Scientist: The target is a DUF2922 domain-containing protein from Desulfitobacteriaceae: MGLSTRKVARLVFTTAGGGTFTITLPDPREDVQVTEIVAAMESLIASDIYMTAVGALTGIKDAKIVDTTINDLFDPAAG

The starting nanobody, numbered sequentially along its chain, is: QVQLQESGGGSVQAGGSLRLSCVASGSISGILVTDWYRQAPGKQRELVAGINSNGKEFYGDFVKGRFTISRDNAKNTVYLQMDSLKPEDTAVYYCAALQRLSYEYLALYWGHGTQVTVSS

Computed backbone of the complex, before any changes:
């Protein structure tokens, strides 16, 4: 039996192709703030370096922190 | 993992200059953007300048030509030259890097920050 937690940031952008593209930041700092994440998204857009199959990133659609707790009720490795 | 170390902060009179350095070490392959941010007490962290892996520079609107970002690839170092400093530039300055891990995954790294204090 094991308890684990995971935190990721989901960064949702608009694209030049008209669709959206989501970038995931795994394991952000414990004290990360949404304002930091939004700033990083603005940097990615301004940099014009990130290429997707649906075009360059053009704007911010959404930013969120997803915090997940997993309780592994059975761990066969535990002996 | 990427480690970022800032240096070059300090105290200066208004109108003066400072040059900040950010040295990247560790597994630095795949860094797409290196940025400078700043945060004054009671304010949100704001973008000062950034440079992408192709050498494209970009700046926050408040910079108005006073700051210049540059990179020395041989030293894995990004610099921020700050000229015509004003008291409102007083803040902790942070280096940040965005590294591509895969098509849909990035890592975001921050340095510890370096204090810049501009006296009137």
């Amino acid at each position: 039996m094991g308890l684990s937690t995971r935190k990721v940031a989901r960064l949702v952008f608009t694209t030049a192709g008209g669709g959206t593209f989501t970038i995931t930041l795994p394991d952000p700092r414990e004290d990360v703030q949404v304002t930091e994440i939004v700033a990083a998204m603005e940097s990615l857009i301004a940099s014009d370096i990130y290429m997707t199959a649906v075009g360059a990133l053009t704007g911010i659609k959404d930013a969120k922190i997803v915090d997940t707790t997993i309780n592994d009720l059975f761990d066969p490795a535990a002996g | 993992q990427v480690q970022l170390q800032e240096s070059g902060g300090g105290s200066v009179q208004a109108g003066g200059s400072l040059r900040l350095s950010c040295v990247a070490s560790g597994s630095i392959s795949g860094i797409l953007v290196t940025d400078w941010y700043r945060q004054a007490p009671g304010k949100q962290r704001e973008l000062v300048a950034g440079i992408n892996s192709n050498g494209k520079e970009f700046y926050g609107d408040f910079v108005k030509g006073r700051f210049t970002i540059s990179r020395d690839n041989a030293k894995n170092t990004v610099y921020l030259q700050m000229d015509s400093l004003k008291p409102e530039d007083t803040a902790v300055y942070y280096c940040a890097a965005l590294q591509r891990l895969s098509y849909e995954y990035l890592a975001l790294y921050w340095g510890h920050g370096t204090q810049v204090t501009v006296s009137s």

Colleague: Nothing here is measured; every structure and every effect on binding is a model's prediction.

Scientist: What do Glu104 to Ser and Leu108 to Gly do in the nanobody's CDR3?

Colleague: The variant ranks lower. Ser104 keeps the backbone hydrogen bond to target Thr24 but no longer reaches Phe21. Gly108, lacking a side chain, gives up target Ala40 and only grazes Leu25. Lost packing is the likely cost.

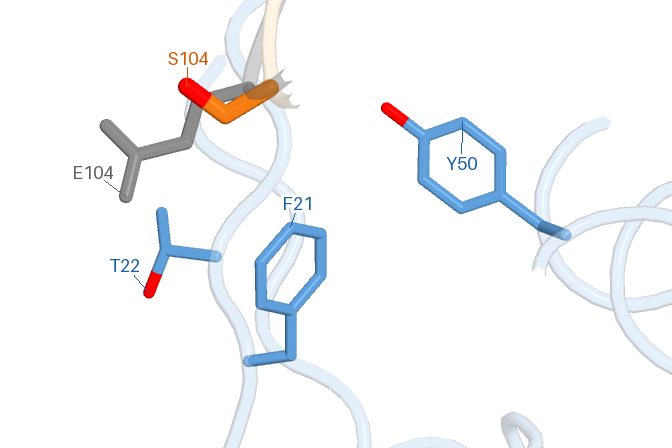
Glu104 to Ser near target Phe21, Thr22 and Tyr50, with the old side chain gray, the new one orange and target residues blue. Each close-up shows one of several predicted models, with close polar atoms joined by dashes; the text counts only contacts that most of the models share.

Scientist: And Tyr103 to Leu with Tyr105 to His, in the same loop?

Colleague: That pair is computed to be unfavorable. Leu103 keeps its backbone bond to target Tyr50 but loses Phe21, Thr52 and Ala53, suggesting this patch suits a ring. His105 holds target Thr24 but releases Pro26.

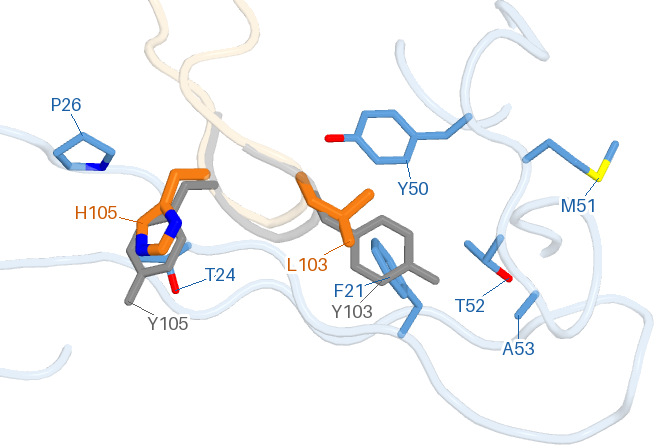
Tyr103 to Leu and Tyr105 to His, with target Phe21, Thr24, Pro26 and Tyr50 through Ala53.

Scientist: What about Asn54 to Tyr in CDR2, with Ala107 to Glu?

Colleague: The ranking hardly moves, so the parent sequence stays. Tyr54 rests against target Ile49, which Asn only brushed, while Glu107 skims target Leu25 and Pro26. Both positions seem peripheral.

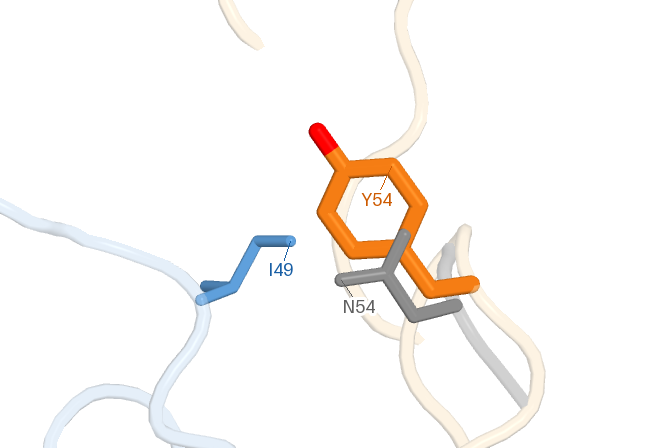
Asn54 to Tyr beside target Ile49.

Scientist: How do Leu106 to Phe and Leu108 to Val fare?

Colleague: This variant is less likely to bind, by the model. Phe106 meets the same target residues as Leu, namely Ile23, Leu44 and Tyr50, but the shorter Val108 loses Ala40. Binder Trp110 also drops its hydrogen bond to target Glu36. Shape seems to matter even among hydrophobic side chains.

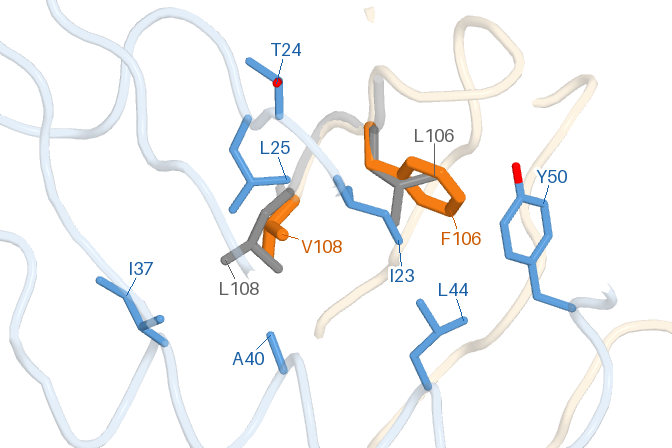
Leu106 to Phe and Leu108 to Val among target Ile23, Leu25, Ala40, Leu44 and Tyr50.

Scientist: Suppose we make Ser53 to Gly and Arg100 to Ile?

Colleague: The result is computed to be neutral. Position 53 only grazes target Ile49 either way. Ile100 loses the contact Arg made with target Tyr50, which appears dispensable.

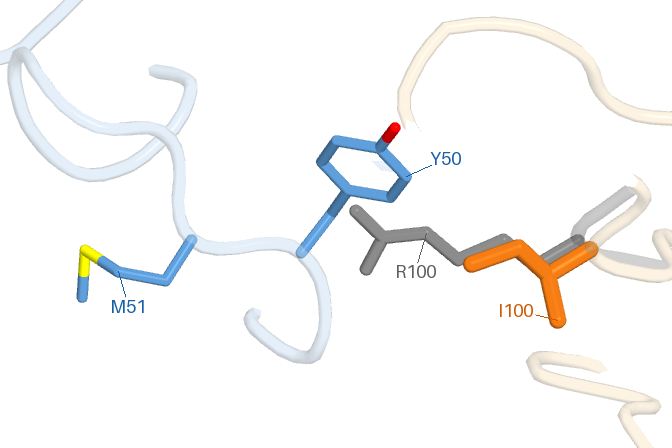
Arg100 to Ile near target Tyr50 and Met51.

Scientist: What happens with Leu98 to Phe and Glu104 to Asn in CDR3?

Colleague: The variant ranks higher and becomes the parent sequence. Phe98 covers target Ala40 and Leu44 as Leu did, perhaps more fully, and Asn104 retains target Phe21 and Thr24. Binder Lys56 gains a salt bridge to target Asp48, while binder Arg45 loses one to Glu36. Neither mutation can be credited alone.

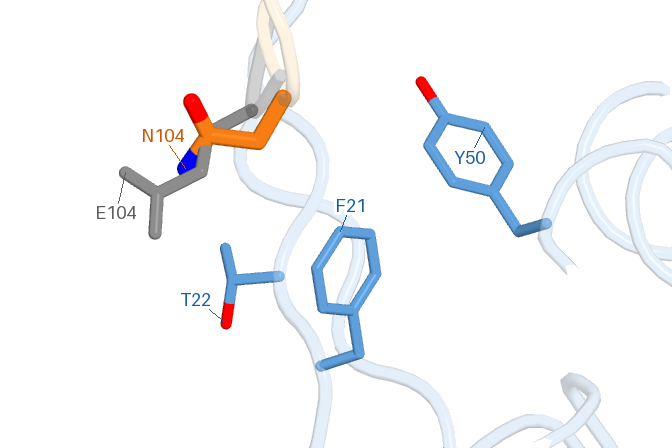
Glu104 to Asn near target Phe21, Thr22 and Tyr50.

Scientist: And Val33 to Ile in CDR1, with Asn52 to Arg in CDR2?

Colleague: It ranks far lower. Asn52 bonded to the backbone of target Ser47 and touched Ile49; Arg52 bonds to the Ser43 backbone instead. Ile33 and Arg52 both lie against target Ser47, and binder Phe58 loses it, possibly through crowding.

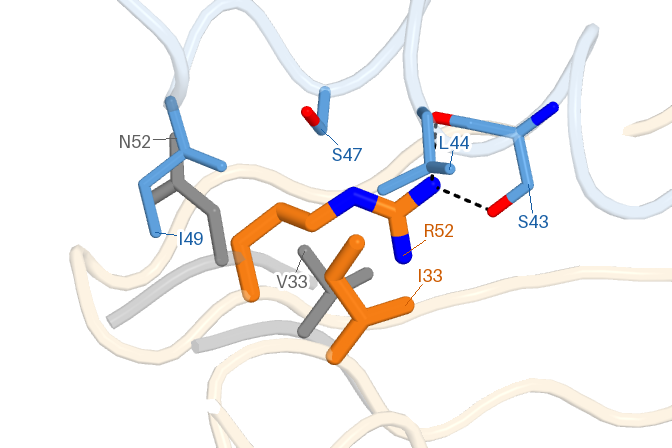
Asn52 to Arg and Val33 to Ile, with target Ser43, Leu44, Ser47 and Ile49.

Scientist: What if Asn52 to Arg comes with Tyr105 to Val?

Colleague: That is computed to be strongly unfavorable. Arg52 bonds to the backbones of target Ser47 and Asp48, and position 105 trades target Thr24 for Pro26. However, binder Phe58 loses target Ser43 and Ser47, and binder Leu101 loses Pro26, which may outweigh the new bonding.

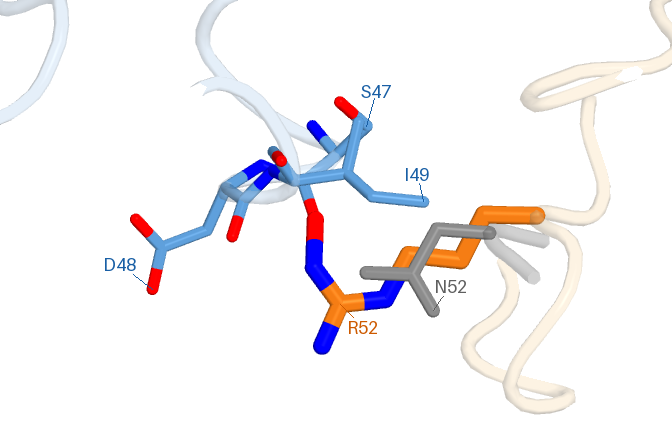
Asn52 to Arg beside target Ser47, Asp48 and Ile49.

Scientist: And Asn52 to Arg, Ser53 to Phe and Tyr105 to Val together?

Colleague: They rank level with the parent sequence, which stays. Arg52 makes the same backbone bonds, Val105 spans target Thr24 and Pro26, and binder Phe58 keeps its contacts. Phe53 is the only difference from the previous variant, yet has no lasting target contact, so its effect is probably indirect.

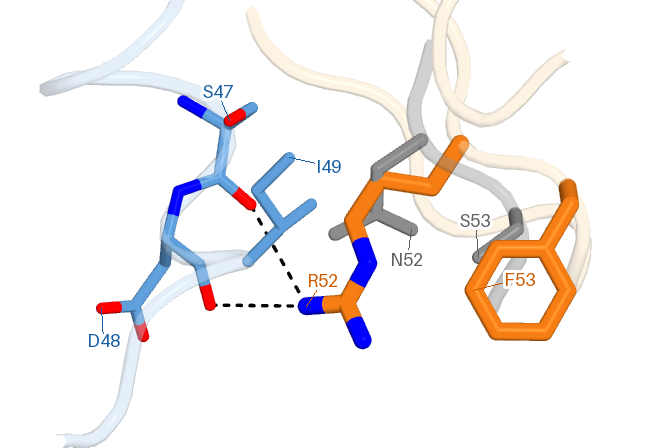
Asn52 to Arg and Ser53 to Phe near target Ser47, Asp48 and Ile49.

Scientist: How about Phe58 to Tyr in CDR2, with Tyr105 to Pro and Leu106 to Gln?

Colleague: By the model, that is much less likely to bind. Tyr58 adds a hydrogen bond to target Ser43, and Gln106 one to Tyr50, but Gln no longer nestles against Leu44 and Tyr50. Pro105 shifts from target Thr24 to Pro26. A polar amide probably suits this hydrophobic patch poorly, and proline may distort the loop.

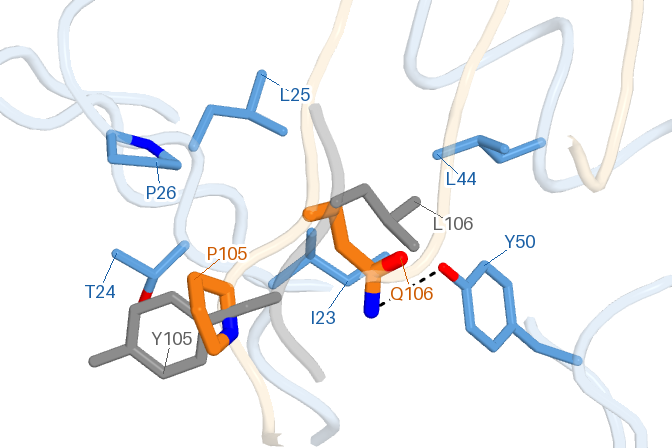
Leu106 to Gln and Tyr105 to Pro, with target Ile23 through Pro26, Leu44 and Tyr50.

Scientist: What do Asn104 to Gly and Tyr105 to Val give?

Colleague: An essentially unchanged ranking. Gly104 loses target Phe21 but keeps the bond to Thr24, which needs no side chain. Val105 moves from target Thr24 to Pro26. The parent sequence is retained.

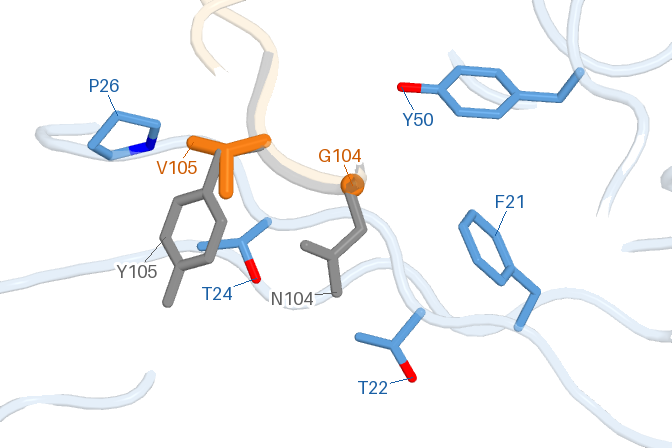
Asn104 to Gly and Tyr105 to Val, with target Phe21, Thr22, Thr24, Pro26 and Tyr50.

Scientist: And Leu106 to Phe with Leu108 to Val, on this parent sequence?

Colleague: The pair ranks lower here too. Phe106 swaps target Leu44 and Tyr50 for Leu25 and Met51, while Val108 only brushes Leu25. Binder Tyr103 loses its backbone bond to target Tyr50. The two leucines seem the better fit, though the mutations are never separated.

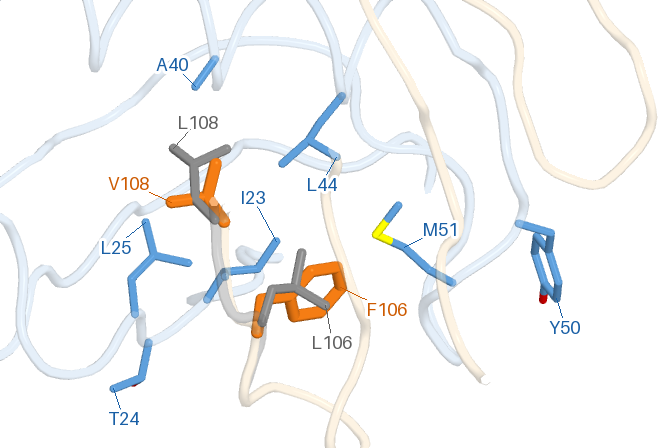
Leu106 to Phe and Leu108 to Val among target Ile23, Leu25, Leu44, Tyr50 and Met51.

Scientist: What about Phe58 to Leu with Leu101 to Val?

Colleague: They are computed to be very unfavorable. Phe58 lay across Ser43, Ala46 and Ser47 on a target helix, and Leu misses Ser43. Val101 in CDR3 no longer reaches target Pro26. Either smaller side chain could be responsible.

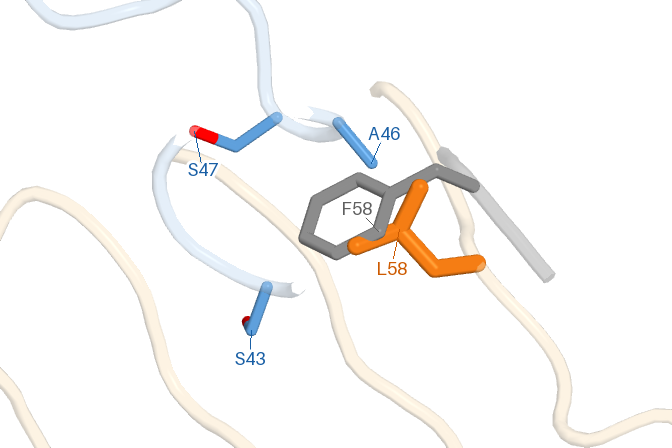
Phe58 to Leu against target Ser43, Ala46 and Ser47.

Scientist: How does Phe98 to Leu do with Tyr103 to Asp?

Colleague: The model finds it less likely to bind. Leu98 still meets target Ala40 and Leu44, but Asp103 loses the backbone bond to Tyr50 and scarcely reaches Phe21. A short, charged group probably suits these aromatic neighbors poorly, though the reversal at 98 may contribute.

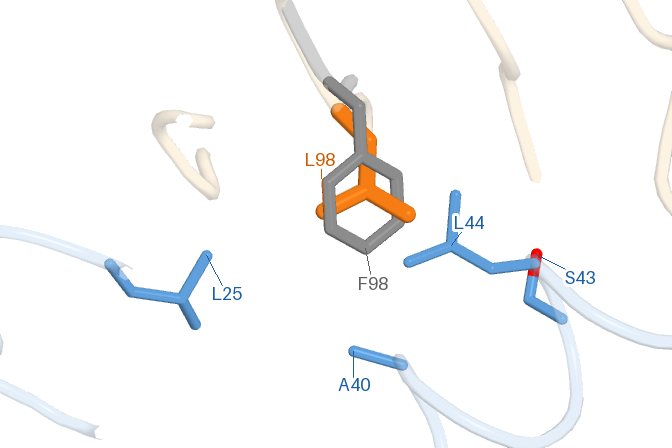
Phe98 to Leu near target Leu25, Ala40, Ser43 and Leu44.

Scientist: And Asn52 to Arg, Asn54 to Arg and Tyr105 to Val?

Colleague: This variant ranks higher and is the new parent sequence. Arg52 bonds to the backbones of target Ser47 and Asp48, and Val105 covers target Thr24 and Pro26. Those two mutations alone ranked far lower, so Arg54 makes the difference. It has no stable target contact, so the contacts don't explain why; attraction toward the acidic target Asp48 is one guess.

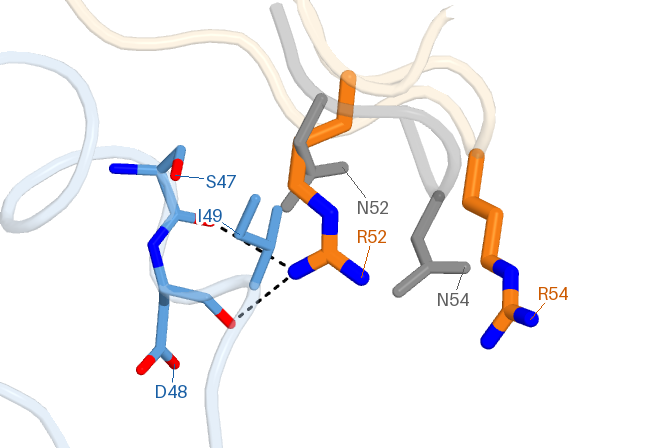
Asn52 to Arg and Asn54 to Arg near target Ser47, Asp48 and Ile49.

Scientist: What comes of Phe58 to Ile with Arg100 to Lys?

Colleague: A much lower ranking. Ile58 keeps only target Ala46, and binder Val33 loses target Ser47 and Ile49. Position 100 has no lasting contact before or after, so the missing ring at 58 is the likelier cause.

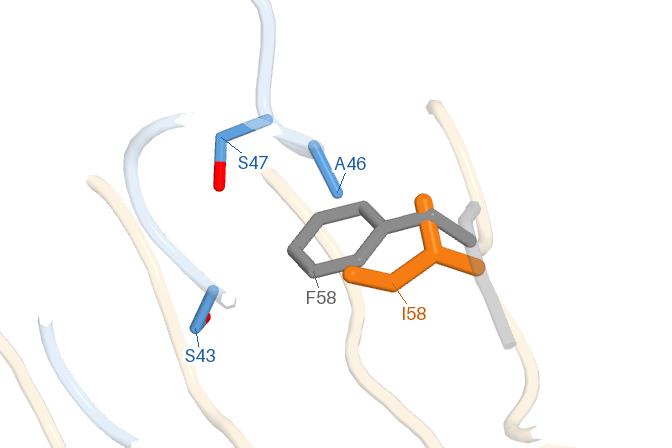
Phe58 to Ile against target Ser43, Ala46 and Ser47.

Scientist: And Tyr103 to Phe with Ala107 to Gly?

Colleague: The pair is computed to be favorable and is carried forward. Phe103 keeps target Phe21 and Tyr50 and adds Ala53, so the hydroxyl looks unnecessary. Position 107 stays clear of the target, though glycine might let the loop relax. Binder Leu106 loses target Leu44, apparently at little cost.

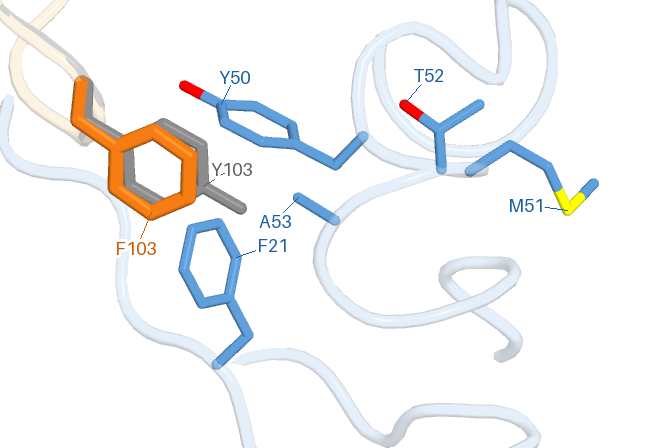
Tyr103 to Phe among target Phe21 and Tyr50 through Ala53.

Scientist: What about Asn104 to Gly with Val105 to Tyr?

Colleague: That ranks lower. Gly104 loses target Phe21 and a hydrogen bond to the Thr22 backbone, Tyr105 loses target Pro26, and binder Phe103 lets go of Tyr50 and Ala53. Glycine was tolerated earlier beside Val105, so its effect may depend on its neighbors.

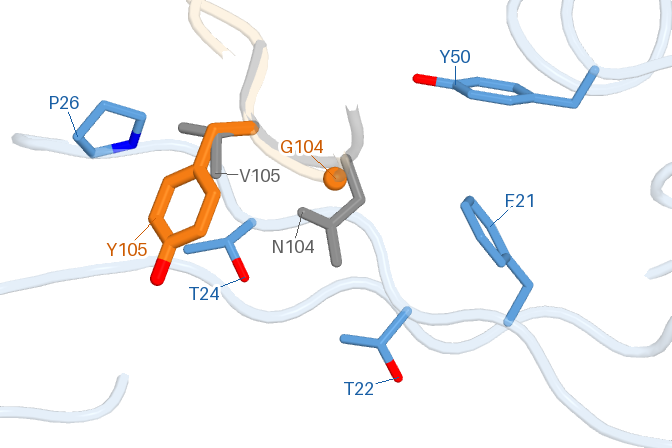
Asn104 to Gly and Val105 to Tyr, with target Phe21, Thr22, Thr24, Pro26 and Tyr50.

Scientist: Which design is best overall?

Colleague: The one carrying Arg52, Arg54, Phe98, Phe103, Asn104, Val105 and Gly107. It ranks far higher than the start, with a confidently predicted interface: QVQLQESGGGSVQAGGSLRLSCVASGSISGILVTDWYRQAPGKQRELVAGIRSRGKEFYGDFVKGRFTISRDNAKNTVYLQMDSLKPEDTAVYYCAAFQRLSFNVLGLYWGHGTQVTVSS

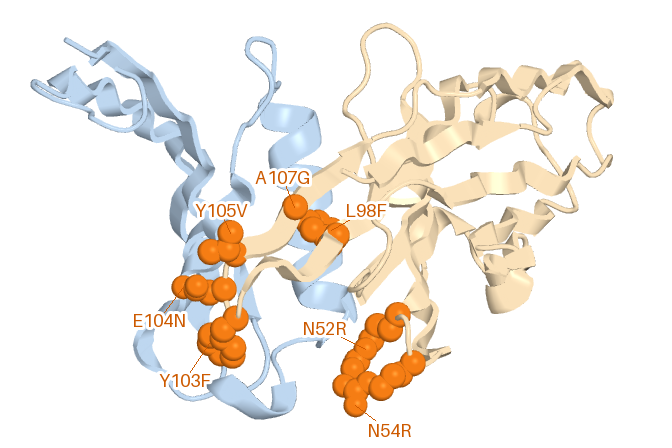
The whole final complex, with the target pale blue, the binder pale orange and side chains that differ from the start as orange spheres.

Scientist: So what does this target want from a binder?

Colleague: The predictions favor a CDR3 that pairs with the target's strand, through backbone bonds from binder positions 104 and 106 to Thr24. Around those they favor mostly hydrophobic side chains: binder Phe103 against target Phe21 and Tyr50, Val105 and Leu101 against Pro26, and Leu106 and Leu108 against Ile23 and Leu25. Binder Asn104 adds a bond to the target's Thr22 backbone.

Along the target's helix, they favor binder Phe98 over Ala40 and Leu44, and Phe58 across Ser43, Ala46 and Ser47. At its end, binder Lys56 pairs with target Asp48, and Arg52 bonds to the backbone, though Arg52 appears in a higher-ranking variant only alongside Arg54.

They disfavor variants that lose the ring at binder position 58 or 103, shorten Leu101 or Leu108, or put a polar or bulkier residue at 106. Those mutations all came with others, so each warning is an inference.